Engineer: The binder covers a patch of the ribosomal silencing factor RsfS where loops and a helical stretch flank hydrophobic strand residues.

The target is: MEKTDLEIIAELTAFLDDRKAENIVVLDLREHANIADYFVIATGANKPHLKALYDGLQKLFKNAGFKGFHKEGVPDSGWMIMDYQGIMVHIFEQELREFYDLEKLWKDAPRMALGGVE

The starting 92-residue minibinder is: MIKITIDFKKIYSKYKSLREAAQAAFREIRKAGEAVVKNKNVKVEVINVFEVAEKYKNGRDIDFILMVLVGMPGGDKEVAKEIKEYLKKILK

Here is the predicted structure of the unmutated complex.
Amino acid sequence: MEKTDLEIIAELTAFLDDRKAENIVVLDLREHANIADYFVIATGANKPHLKALYDGLQKLFKNAGFKGFHKEGVPDSGWMIMDYQGIMVHIFEQELREFYDLEKLWKDAPRMALGGVE
Amino acid sequence: MIKITIDFKKIYSKYKSLREAAQAAFREIRKAGEAVVKNKNVKVEVINVFEVAEKYKNGRDIDFILMVLVGMPGGDKEVAKEIKEYLKKILK
């Protein structure tokens, strides 16, 4: 009855794509990190868009009964994070995504196929 | 002046699992950054971070957290410089 990590990731990527987030990337960190099993990384166009994506993700988690998720970041920070059961969603403005470049830090981690259309 | 001290050795000794420790350290850093944004009289000090980074370098969790620290407002300029030098070595 429980959703798998892959099912949850598919829902997250579909939501992000539907709401026009850009460059959605999923990193499989199960063999490469302790902090999380997966990163879902996406870019928002501006701070209001980041807030909309973040608020929408909170609703998605609550409606699906995902209890115990953690939220990090403030609306104006340009980087918002939501973590549920080792799936960590990162929503960046483009400039900050390029600055932190999490994909380079874990360049050897597998990328997963997106459930939605690029 | 309000001083927030984040001791990575204390955090990593508090938890049994590396996941919990890494997540706790990350949350403390983000919370401190938010406090600095809200109140410019808040200063953040980070200690024992490189000792812990060397001890637990597998999994790259602390490297990720150190990248976050470099971008954090109100951080110690000398610590930020030291972190950048460390990251240059790791990211080569």
């Amino acid at each position: 009855m429980e959703k798998t990590d892959l099912e949850i990731i598919a829902e997250l990527t579909a939501f992000l794509d539907d709401r026009k987030a850009e460059n959605i990337v999923v990193l499989d960190l199960r063999e490469h990190a302790n902090i999380a099993d997966y990163f879902v990384i996406a870019t928002g166009a501006n701070k209001p868009h980041l807030k909309a994506l973040y608020d929408g993700l909170q609703k998605l988690f609550k409606n699906a009964g995902f209890k115990g998720f953690h939220k990090e970041g403030v609306p104006d920070s340009g980087w918002m994070i939501m973590d549920y059961q080792g799936i960590m969603v990162h929503i960046f403005e483009q400039e900050l995504r390029e600055f932190y470049d999490l994909e380079k830090l874990w360049k050897d981690a597998p990328r997963m196929a997106l459930g939605g259309v690029e | 002046m309000i001083k927030i001290t984040i001791d990575f050795k204390k955090i990593y000794s508090k938890y049994k699992s590396l996941r919990e420790a890494a997540q706790a350290a990350f949350r403390e850093i983000r919370k401190a950054g938010e406090a600095v944004v809200k109140n410019k009289n808040v200063k953040v000090e980070v200690i024992n971070v490189f000792e812990v980074a060397e001890k637990y370098k597998n999994g790259r969790d602390i490297d990720f957290i150190l990248m976050v620290l470099v971008g954090m407002p109100g951080g110690d300029k000398e610590v930020a410089k030291e972190i950048k030098e460390y990251l240059k070595k790791i990211l080569k």

Analyst: It meets that patch mainly through helices 2 and 4. Every structure and outcome here is a prediction, not a measurement.

Engineer: What does D61F do?

Analyst: D61, in helix 4, hydrogen-bonds to target N34 and the loop backbone at N34 and I35. The variant is expected to be a far weaker binder. It has no reliable pose, probably because phenylalanine cannot replace those bonds.

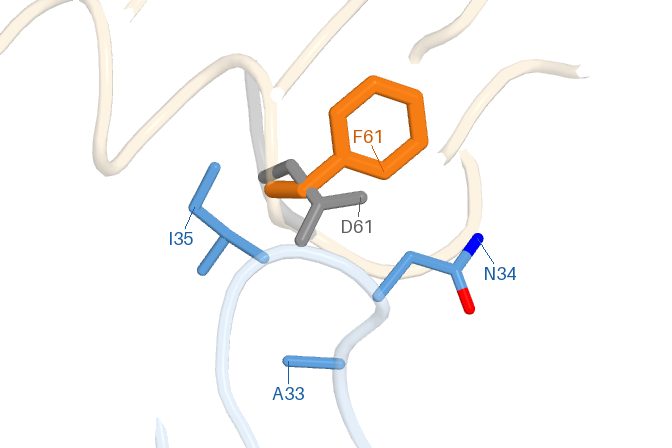
D61F, with the old side chain gray, the new one orange, and target A33, N34 and I35 blue. Here and below, any dashes link polar atoms that lie close in one sampled model; a bond that most other predictions lack is treated as absent in the text.

Engineer: And R19K/R60K/D61L?

Analyst: Besides D61's loop bonds, this involves R19's salt bridge to target D37 and R60's contacts with target L105 and W106. The modelled interface deteriorates sharply. No dependable placement emerges; the lysines preserve charge, making D61L the likeliest cause, though it isn't isolated.

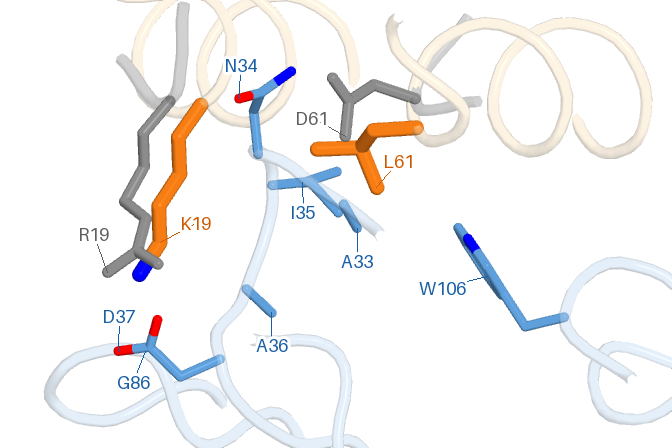
R19K and D61L, laid onto the earlier pose, near target N34, I35 and D37.

Engineer: How about A22D/Q23H/D61A?

Analyst: All three meet target I35: A22 rests against it, while Q23 and D61 bond to its backbone. The variant badly underperforms in silico. Its pose is uncertain, but a charge beside isoleucine and lost hydrogen bonds could both contribute.

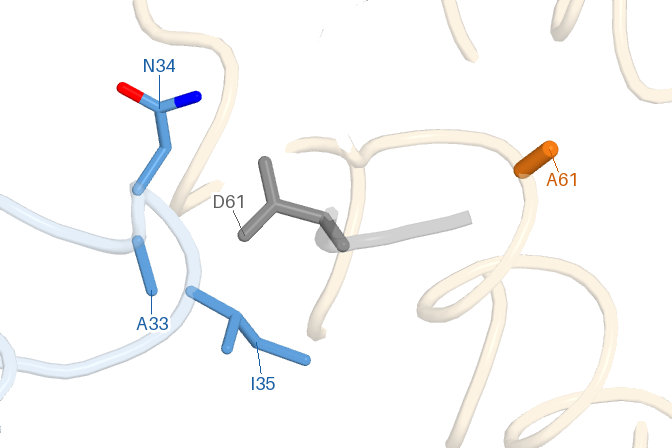
D61A, laid onto the earlier pose, beside target A33, N34 and I35.

Engineer: What about D61V alone?

Analyst: It replaces the same loop-binding aspartate, and a much weaker binder is expected. The model cannot place it reliably. Valine is close to aspartate in size, suggesting that the missing carboxylate matters more than bulk.

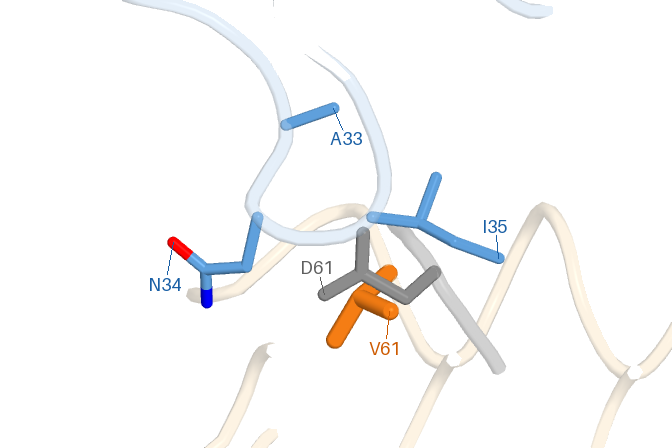
D61V beside target A33, N34 and I35.

Engineer: What comes of G59K/I65L/V70A?

Analyst: In helix 4, G59 grazes target H32 through N34 and W106, I65 has no lasting contact, and V70 brushes target F99. The modelled interface improves, making this the parent sequence. K59 lies along target H32 through N34 and hydrogen-bonds to E31's backbone and, through its own backbone, W106. L65 and A70 only skim the target, so K59 may contribute most, but no variant separates them.

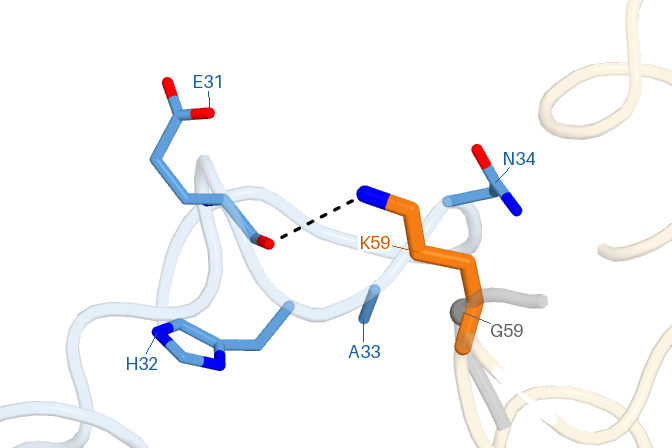
G59K with target E31, H32, A33 and N34.

Engineer: And Q23R, in helix 2?

Analyst: Q23 hydrogen-bonds to target I35's backbone. The variant outperforms the parent sequence in silico and replaces it. Arginine keeps the bond, leans on I35 and forms a salt bridge with target D83, so its reach and charge probably help. Binder R60 also pairs with target D108, while K59 loses its loop packing.

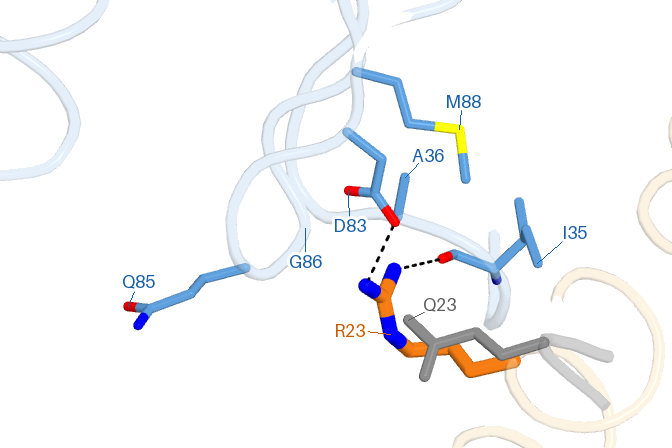
Q23R with target I35, A36 and D83.

Engineer: What happens with F64N?

Analyst: F64, in helix 4, nestles among target I35, F39, W79, M88, H90, L102 and W106. The modelled interface deteriorates severely. No trustworthy pose remains, presumably because a small polar amide cannot fill this largely hydrophobic pocket.

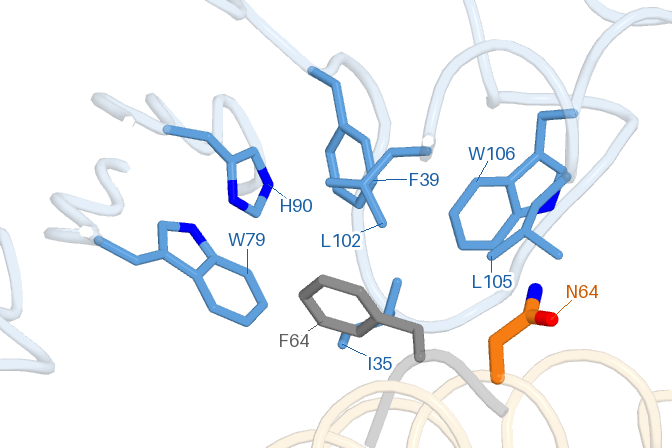
F64N among target F39, W79, H90 and W106.

Engineer: And A70R?

Analyst: A70 only brushes target Y100. This variant is expected to be a stronger binder and becomes the parent sequence. Arginine lies against target F99 and Y100 and hydrogen-bonds to Y100, while binder L91 gains contact with F99. A long chain with a polar tip seems to suit these aromatics.

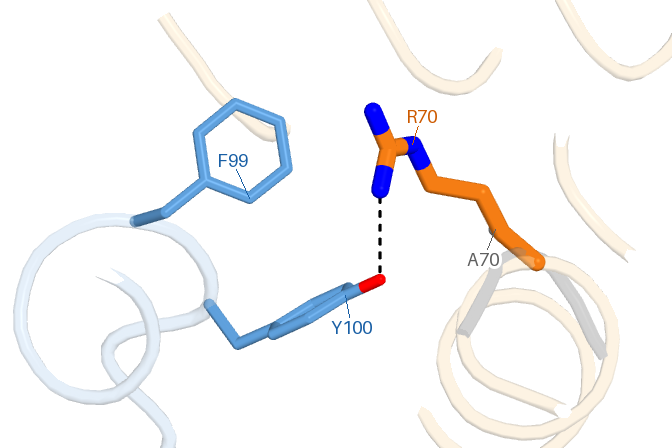
A70R beside target F99 and Y100.

Engineer: How does D63F fare?

Analyst: D63, in helix 4, rests against target L105. The swap underperforms in silico. Phenylalanine finds no stable contact, and binder M67 also loses L105. The ring may simply not fit against that leucine.

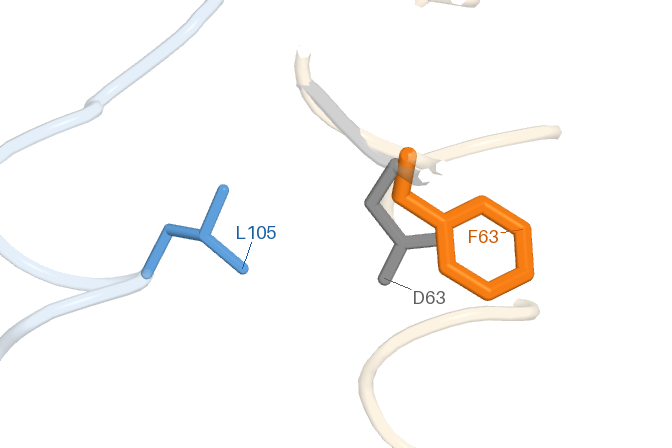
D63F near target L105.

Engineer: What about E34D/D61G/M67E?

Analyst: Binder E34 grazes target G73, D61 bonds to the N34 loop, and M67 touches target W79, Y100 and L105. A far weaker binder is expected. The pose shifts: D34 engages target G73 and V74, but G61 loses the loop bonds and E67 retains only L105. Those losses plausibly outweigh the gain.

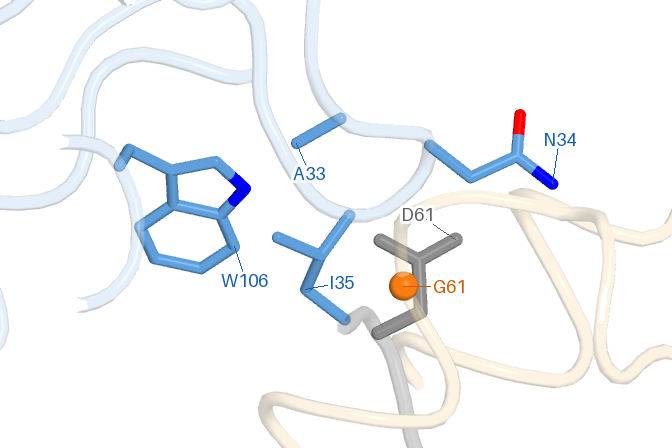
D61G near target N34, I35 and W106.

Engineer: And R60T?

Analyst: R60, in helix 4, bonds to target H32's backbone, contacts L105 and W106, and pairs with D108. The modelled interface deteriorates greatly. Threonine keeps all but the salt bridge and adds a hydrogen bond to W106, so the lost charge pairing is the likely cost.

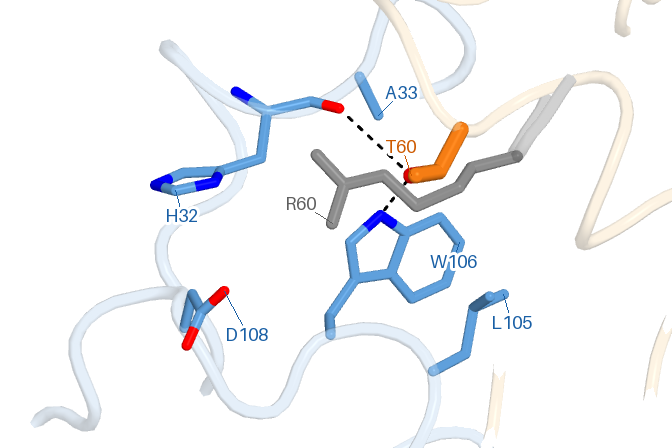
R60T with target H32, L105, W106 and D108.

Engineer: What does L18E do?

Analyst: L18, in helix 2, touches target N34. The variant performs about the same in silico, so the parent sequence stays. Glutamate keeps the contact and adds a hydrogen bond, perhaps offset by the cost of shedding water.

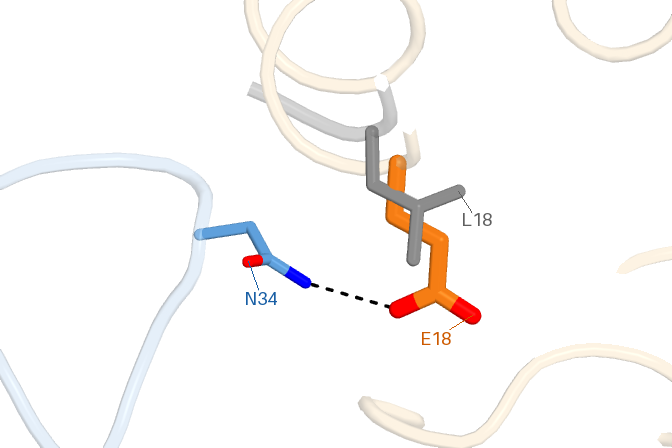
L18E beside target N34.

Engineer: And L91W, in helix 5?

Analyst: L91 sits against target F99 and Y100. The variant underperforms heavily in silico. Tryptophan contacts target K104 and L105 instead, and binder R70 loses its bond to Y100, suggesting the ring is too large for leucine's spot.

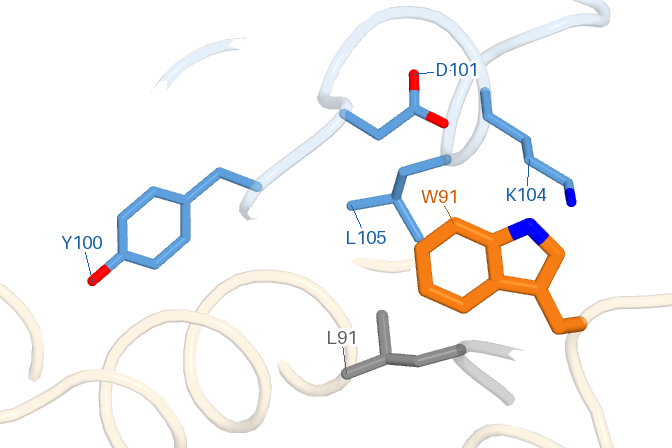
L91W, with the old binder laid onto the new pose, near target Y100, K104 and L105.

Engineer: How about F64I/G71A/L91D?

Analyst: F64 fills the pocket, G71's backbone bonds to target Y100, and L91 contacts target F99 and Y100. This is expected to be a much weaker binder. I64 misses target W79, M88 and H90, A71 trades the bond for contact with W79, and D91 disengages. Any of these could be responsible.

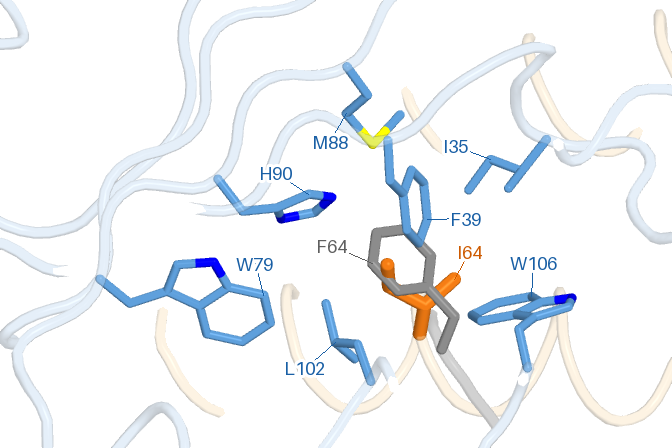
F64I among target F39, W79, M88 and H90.

Engineer: What happens with F26L?

Analyst: F26, in helix 2, covers target strand residues I81 and M88. The modelled interface deteriorates markedly. Leucine reaches only M88, the pose shifts, and binder R60 loses its bonds to target H32 and D108. The ring probably helps seat the whole binder.

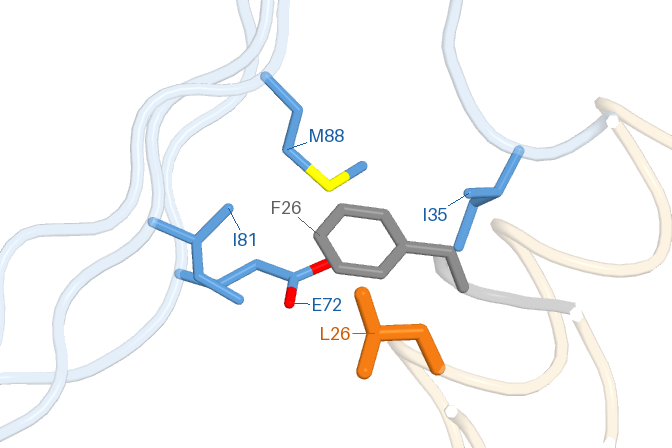
F26L near target I81 and M88.

Engineer: And F64Y?

Analyst: F64 occupies the pocket that includes target W79 and H90. Predicted binding is essentially unchanged, and the swap isn't kept. Tyrosine hydrogen-bonds to H90 but loses W79, and binder D61 loses its bond to target I35. The retained ring apparently does most of the work.

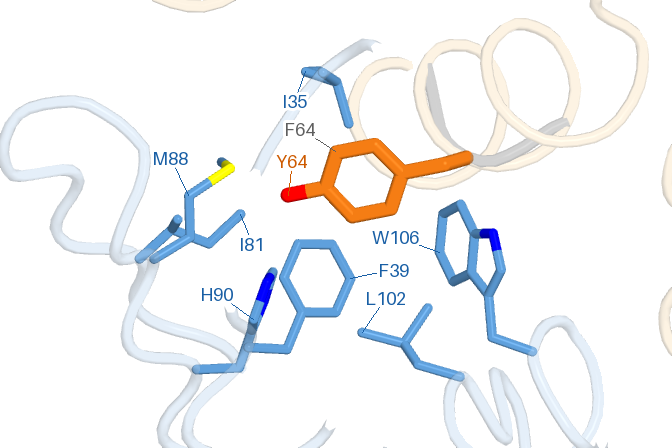
F64Y among target F39, M88, H90 and W106.

Engineer: Which variant ranks highest overall?

Analyst: The one carrying Q23R/G59K/I65L/V70R, expected to be a far stronger binder than the start.

Its sequence is: MIKITIDFKKIYSKYKSLREAARAAFREIRKAGEAVVKNKNVKVEVINVFEVAEKYKNKRDIDFLLMVLRGMPGGDKEVAKEIKEYLKKILK

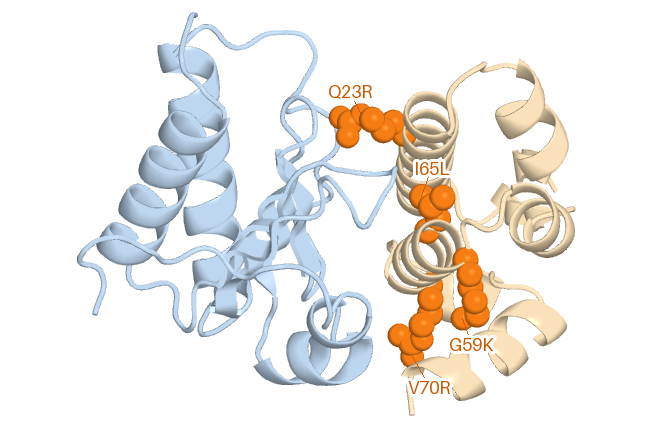
The final complex, with the target pale blue, the binder pale orange, and side chains differing from the start as orange spheres.

Engineer: So what does this target want from a binder?

Analyst: The predictions favor an aromatic center: phenylalanine or tyrosine at binder position 64 in the pocket, and phenylalanine at 26 over target I81 and M88. Beside it they favor aspartate at 61 for the target's N34 loop, and arginines at 23, 60 and 70 for target D83, D108 and the F99 and Y100 pair, respectively. Leucine at 91 suits that same pair.

They disfavor nonpolar replacements for D61, smaller side chains at 26 or 64, losing the charge at 60, and bulky rings at 63 or 91. An extra hydrogen bond alone does not guarantee better predicted binding.